User: Which surface of thioredoxin reductase from Clostridia does this nanobody cover?

Target sequence: MTDIVIIGGGPAGISAALTAAQRGKTSVIITSAPEDSLLWKAEKIDNYPGLPGITGKDLIAVLTKHAEGVGVKFIRGKALSIIPMGNRFGVSVGMDFVDCGAVILATGVARGKAFPGEKEFLGAGVSYCATCDGMLYREKNIAVIGLSAEAPEEAEFLRSIGCNVEYFDGKRAKKYEIKGAERVESLTADGESYPVDGVFILRAGVAPDTLLPGLETDKGHIRADAEMATNIPGVFAAGDCIGAPYQVPKAAGEGNIAGISAARYVESRAGE

Starting nanobody: EVQLVESGGGLVQAGGSLRLSCVASGILLELTATAWYRQPPGNERDWVATIHRPYLSYADSVKGRFTVSRDNAKNTLYLQMNSLEPEDTATYYCWDHAKNIWGQGTLVTVSS

This is the structural model for those sequences.
């Protein structure tokens, strides 16, 4: 049993986990490849007190080592759903399922809108998880839209289990539309049609309001109050995902607040 | 196009059993998280049970009495309810996470 699940392993998520640990709460950070983050790409960070001139890569390493040192657990993977279960939550990641008392969303900057047909065919030919769904497409034609550092490896996994994979990335095409009747029948990529039985859209993460239906957003940002609480009790958000400014100290500060609020929520529900 | 249709509700005496069904179309239940909820008369909708790839979870009030299962070939979710109590009286709903949709509900009445 985990007290708090944190989605995102950047400054907000790690700050939240450290704060939860100080309050005696257990946590698990679910995070994708750090290469997919804007922080990883930063060549110099001069506004984080105590670590002048640190690179984004080195900052992630320092923060991660700190969290591991206090017993924070990490799952390398993509959170796929947050499922309310009474006064608790279940968070799916790949084939795993984590039961927890509260969730903190530290998912970073919004990744843009769903493609035409994406939401319509989710569960009917559109998939976000190669390991979860790939076996249904053995010997079938599928498209993979690779939008993350791990996407090429996931596409190769799909090939290895017998899927006929057509791979697309931003170098190959920019505009996609998923088409079909009851199920996916084709992908249009920059105007060219590809007959397929399924489309895997492999981003670094799933959009927060897809992870958790009913989560309020405003212009792509999660709406949160001064305590980092969202509209859903037991769900908190911190850092870039709630809007500007997009800076490491702001993210760390909001992560601290979210950690306090989530810990209090778990304490208030103890004995239920 | 996407639909969840519950059935199997009815009147039953305390201590009895019922089996509820939820037939899905437009989604594959084996690829999504699905759940049973119930709404007692005059009350809020309460979570009952969830199934998601081999994981099963139950509300404390139904553990040991209710069993959720899925038939992938029929794309149907089941709730087996045993040792029913008057407090189990509610409209029971099937819910799918991927589409965030509800069925119409099926009424279960447990008489003393």
């Amino acid at each position: 049993m985990t007290d708090i699940v944190i989605i995102g392993g950047g400054p907000a998520g790690i700050s939240a986990a450290l704060t939860a640990a100080q309050r005696g709460k257990t946590s698990v950070i679910i995070t994708s490849a750090p290469e997919d983050s804007l922080l990883w790409k930063a060549e110099k960070i001069d506004n984080y007190p105590g670590l002048p001139g640190i690179t984004g890569k080195d900052l992630i390493a320092v923060l991660t080592k700190h969290a591991e040192g206090v017993g924070v657990k990490f799952i390398r993977g993509k959170a796929l759903s947050i499922i309310p279960m009474g006064n608790r939550f279940g968070v799916s990641v790949g084939m795993d399922f984590v039961d927890c008392g509260a969730v903190i969303l530290a998912t970073g900057v919004a990744r843009g809108k769903a493609f035409p047909g994406e939401k319509e065919f989710l569960g009917a030919g559109v998939s976000y998880c190669a390991t979860c769904d790939g076996m249904l497409y053995r010997e079938k034609n599928i498209a993979v839209i690779g939008l993350s550092a791990e996407a090429p490896e996931e596409a190769e996994f799909l090939r290895s289990i017998g899927c006929n994979v057509e791979y697309f990335d931003g170098k190959r095409a920019k505009k996609y539309e998923i088409k079909g009747a009851e199920r996916v029948e084709s992908l249009t990529a920059d105007g060219e049609s590809y007959p397929v039985d399924g489309v895997f859209i492999l981003r670094a993460g799933v959009a927060p309001d897809t992870l958790l239906p009913g989560l309020e957003t405003d212009k792509g940002h999660i709406r949160a109050d001064a305590e980092m609480a969202t509209n859903i009790p037991g769900v908190f958000a911190a850092g870039d995902c709630i809007g500007a400014p997009y800076q490491v100290p702001k993210a760390a500060g909001e992560g601290n607040i979210a950690g306090i609020s989530a810990a209090r929520y778990v304490e208030s529900r103890a004995g239920e | 196009e996407v639909q969840l249709v519950e059935s199997g509700g009815g009147l039953v005496q305390a201590g009895g059993s019922l089996r509820l069904s939820c037939v899905a179309s437009g989604i594959l239940l084996e690829l999504t998280a699905t759940a049973w909820y119930r709404q007692p008369p005059g009350n809020e909708r309460d979570w009952v049970a969830t199934i998601h790839r081999p994981y099963l979870s139950y509300a404390d009030s139904v553990k040991g009495r209710f069993t959720v299962s899925r038939d992938n070939a029929k794309n149907t979710l089941y709730l087996q309810m045993n040792s029913l109590e008057p407090e189990d009286t509610a409209t029971y709903y099937c819910w799918d996470h991927a589409k965030n949709i509800w069925g119409q509900g099926t009424l279960v009445t447990v008489s003393s």

Reply: It covers the target's strands around I83, M85 and F97, the loop around G123, and helical patches near L136 and L211. Numbering runs sequentially along each chain, without an antibody scheme. All structures and binding effects here are computed, and none is measured in a laboratory.

User: The first round mutates the binder with L28->Q in CDR1, plus K99->Y and N100->Q in CDR3. What happens?

Reply: Computed binding drops sharply, so the starting design remains the parent, the best so far. Q28 keeps the backbone hydrogen bond with target G123 and adds a bond to R183, while Q100 still rests on P213. Binder K99 bonds to the backbone of target K119, E120 and L122, but Y99 misses K119. Losing lysine's charged tip may matter, though no mutation is isolated.

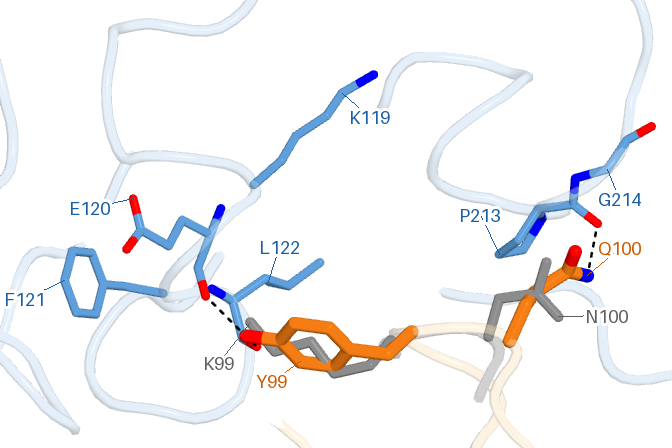
K99->Y and N100->Q near target E120 and P213, with old side chains gray, new ones orange and target residues blue. Here and below, any dashes link polar atoms that lie close in one sampled model; the discussion ignores those that don't recur across predictions.

User: What about T50->S in CDR2?

Reply: It is predicted to be harmless but no help, and the parent stays. Threonine only grazes target I83 and M85, and serine only I83, so the missing methyl group probably contributes little.

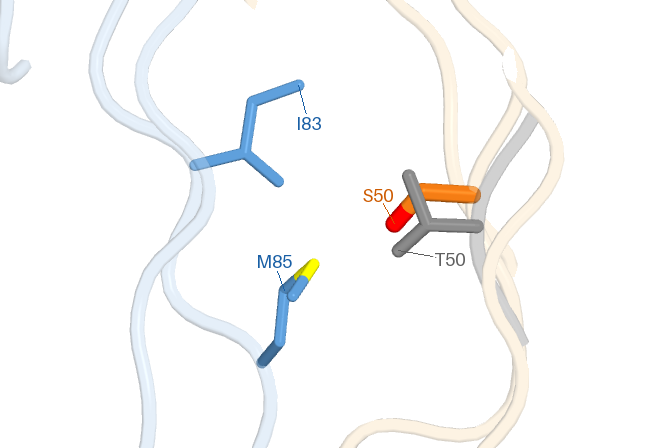
T50->S beside target I83 and M85.

User: And L31->Y in CDR1?

Reply: It comes out behind in the prediction. Leucine lies against target D133 and L136. Tyrosine keeps L136 and reaches G123 and Y137 but leaves D133, so a rigid ring may fit this spot less well.

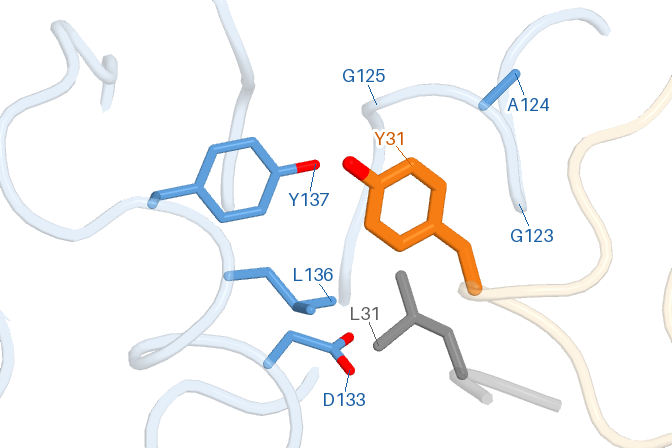
L31->Y among target G123, D133, L136 and Y137.

User: How do L28->Y, S57->D and N100->T fare together?

Reply: The modelled interaction gets weaker. Y28 adds packing on target G123, A124 and R183, also hydrogen bonding to R183, and T100 stays on P213. In CDR2, D57 trades serine's contact with target M85 for a salt bridge to R88, but sits close to the target's D99. Repulsion between those acids is one possible cause.

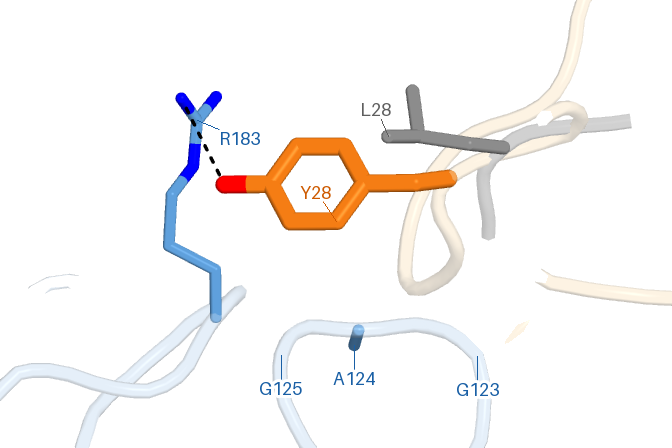
L28->Y near target G123, A124 and R183.

User: What does S57->T do?

Reply: Computed binding is essentially unchanged, and the mutation is not kept. Both small side chains touch target M85. Binder H52 gains a hydrogen bond to target S92, with no evident benefit.

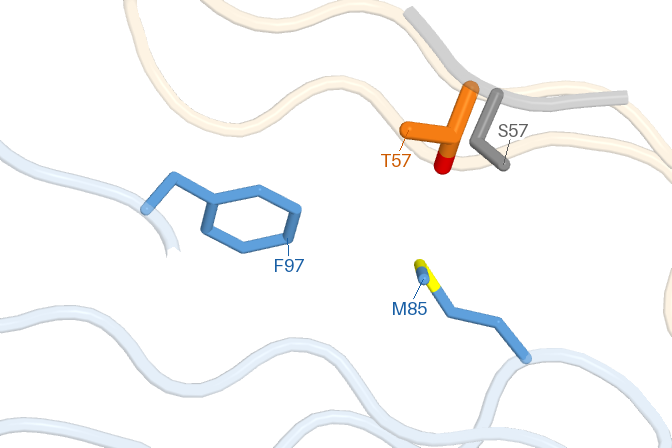
S57->T beside target M85 and F97.

User: And N100->Q by itself?

Reply: That is predicted to be harmful. Either amide rests on target P213, but binder H97 loses its contact with target S81. The longer side chain may disturb CDR3, which could also account for part of the first round's loss.

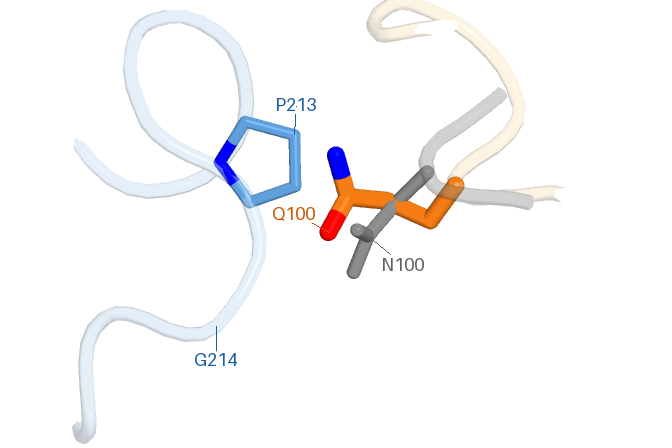
N100->Q next to target P213 and G214.

User: What about H97->Y in CDR3?

Reply: The design is far less likely to bind, by the model. Histidine fits against target S81, I83 and P213 and hydrogen bonds to the backbone of I82 and L211. Tyrosine keeps all that, adding packing on I82 and a bond to the T210 backbone. The contacts don't explain the loss, though the larger ring may strain the fit.

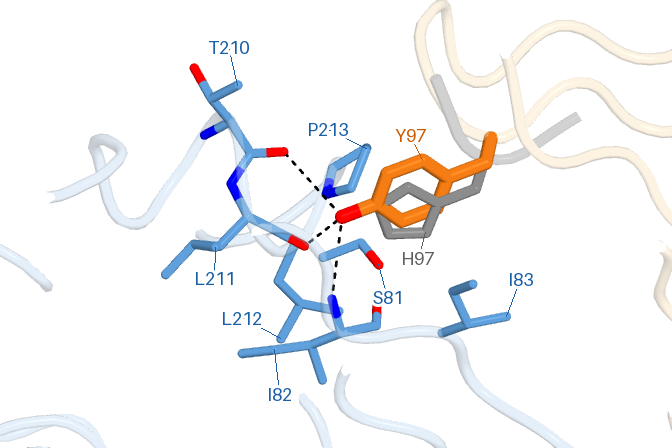
H97->Y among target S81, I82, I83, T210, L211 and P213.

User: How does G26->L in CDR1 do?

Reply: It comes out level in the prediction, leaving the parent in place. Glycine just brushes target A124, whereas leucine leans on E182. A hydrophobic group probably gains little from that charged neighbour.

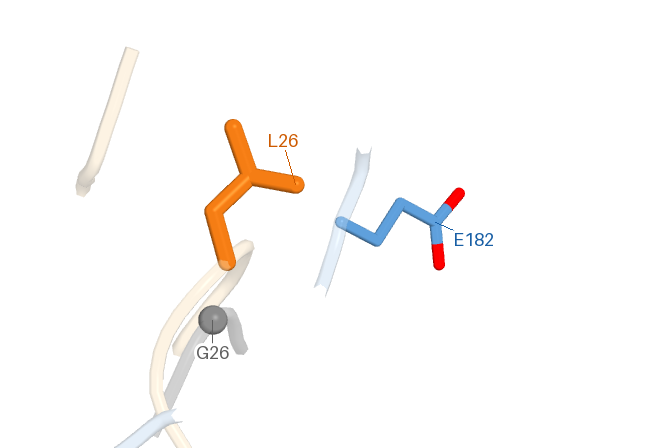
G26->L beside target E182.

User: Suppose T50->F, R53->Y and K99->R are combined?

Reply: Computed binding goes down. F50 settles onto target I83 and F97, but binder A33 and H52 lose their respective contacts with those residues, as if displaced. In CDR2, Y53 makes no stable contact, giving up arginine's salt bridge to target D133 and packing on M95 and C132. R99 keeps only E120 among lysine's backbone partners. Any of these could contribute.

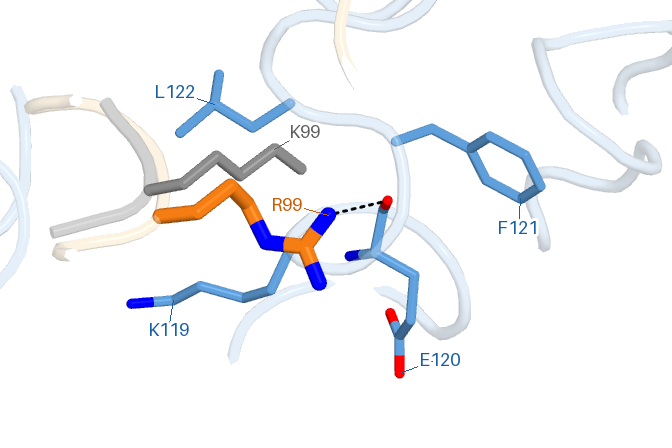
K99->R near target K119, E120, F121 and L122.

User: And R53->F with Y55->D, both in CDR2?

Reply: The pair comes out behind in the prediction. F53, like Y53, finds no lasting hold on the target. D55 still touches target F97 but loses tyrosine's packing on D96 and its bond to the M95 backbone. Removing a positive charge and adding a negative one probably suits this acidic area poorly.

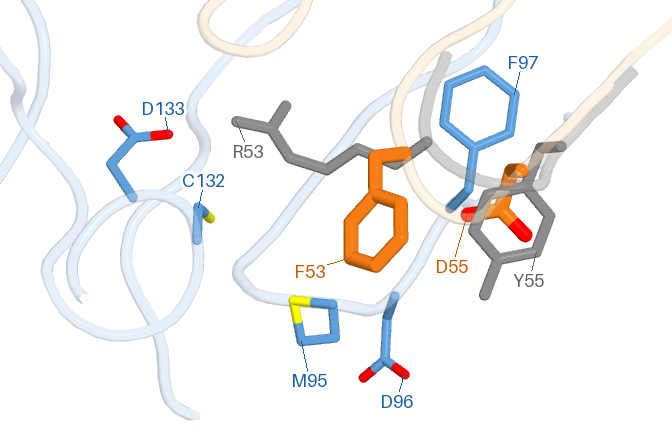
R53->F and Y55->D near target M95, D96, F97, C132 and D133.

User: What happens with L28->G, A33->V and H97->S?

Reply: The modelled interaction gets much weaker. G28 keeps the backbone bond with target G123, and V33 in CDR1 touches I83 as alanine does. S97 loses histidine's hydrogen bonds and nearly all its packing, barely reaching P213. That emptied site is the likeliest cause, though the other mutations may share in it.

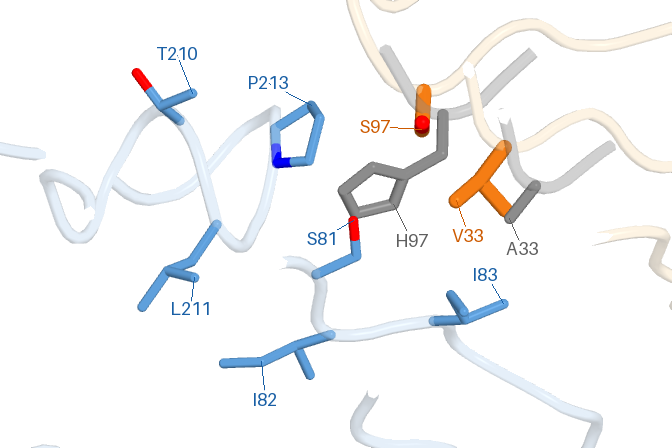
H97->S and A33->V near target S81, I83, L211 and P213.

User: How about L31->M with S57->Y?

Reply: The pair is predicted to be helpful, and this design becomes the parent. M31 keeps target D133 and L136 while adding G123, so its flexible chain may fit where tyrosine's ring does not. Y57 keeps target M85 and adds F97, plausibly covering hydrophobic surface that serine and threonine cannot reach. The credit cannot be divided between them.

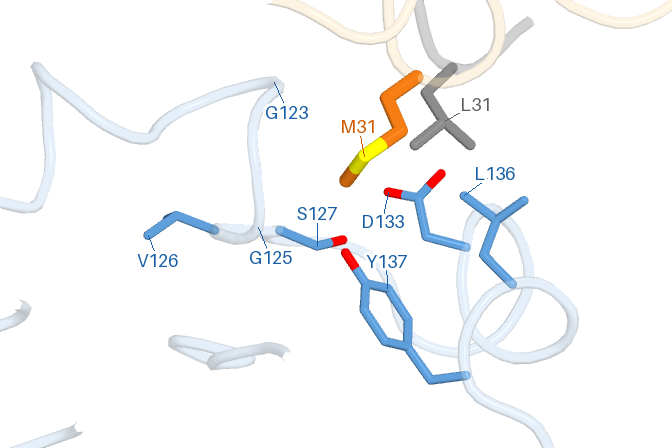
L31->M among target G123, D133 and L136.

User: On that parent, what do L28->I, E30->Q and T34->Q in CDR1 do?

Reply: Computed binding goes up, and all three carry forward. I28 keeps the parent's backbone bond with target G123 and packing on R183, and adds A124. Q30 touches L136 as glutamate does, but without a negative charge near the target's D133. Neither residue at position 34 holds a steady contact. Binder M31 now also reaches target G125, S127 and Y137, so the loop may be seating better as a whole.

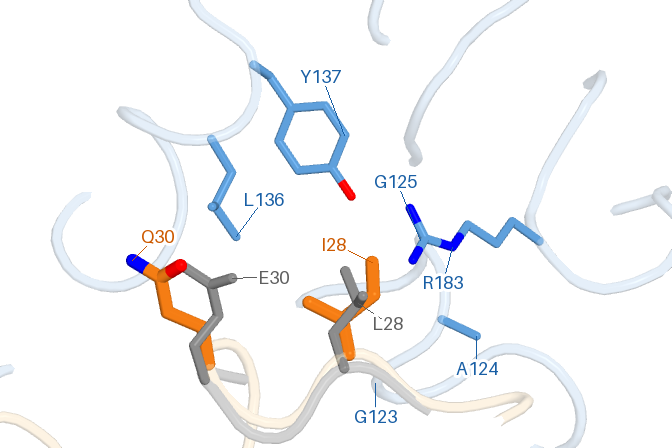
L28->I and E30->Q near target G123, A124, L136 and R183.

User: And P54->K in CDR2?

Reply: The design is more likely to bind, by the model, and becomes the parent. Proline skims target M95 and lysine has no steady partner, so direct contacts don't explain the gain. Binder R53 recovers packing on target C132, lost in the previous round. A freer backbone or extra positive charge near the target's acids might be responsible.

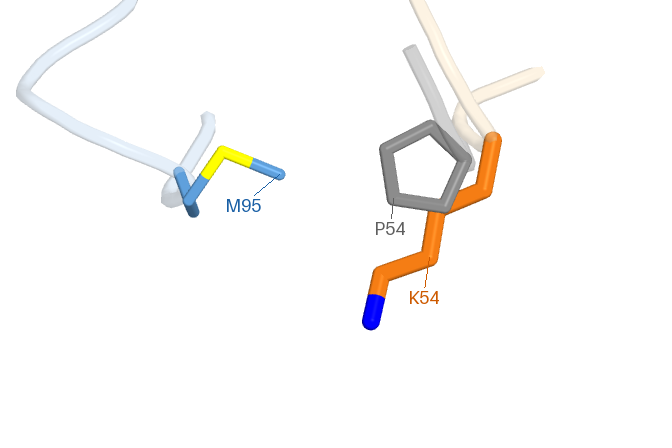
P54->K near target M95.

User: Which design is best overall?

Reply: That one, with L28->I, E30->Q, L31->M, T34->Q, P54->K and S57->Y. It comes out far ahead of the start in the prediction, and its modelled interface is confident.

Final nanobody: EVQLVESGGGLVQAGGSLRLSCVASGIILQMTAQAWYRQPPGNERDWVATIHRKYLYYADSVKGRFTVSRDNAKNTLYLQMNSLEPEDTATYYCWDHAKNIWGQGTLVTVSS

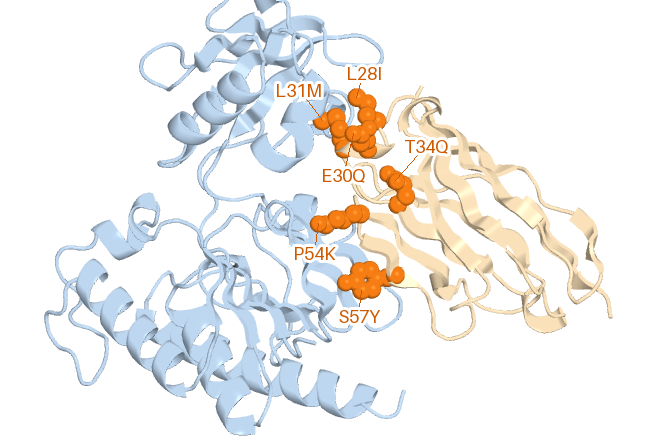
The final complex, with the target pale blue, the binder pale orange and side chains that differ from the start as orange spheres.

User: So what does this target want from a binder?

Reply: The predictions favor histidine at binder position 97, against target I83 and P213, with asparagine at 100 beside it. They favor hydrophobic cover over target I83, M85 and F97, supplied by binder A33, W47, H52, Y55 and Y57. In CDR1, they favor I28 holding the target's G123 backbone, neutral Q30 on L136, and flexible M31 spanning G123 to L136, although these mutations appear only in combinations.

Lysine at 54 helps in the model, and R53 and K99 seem worth keeping, though R53's salt bridge is absent from the final interface. The predictions argue against tyrosine at 31 or 97 and glutamine at 100. Less certainly, they disfavor serine at 97, aromatics at 53, and acids at 55 or 57.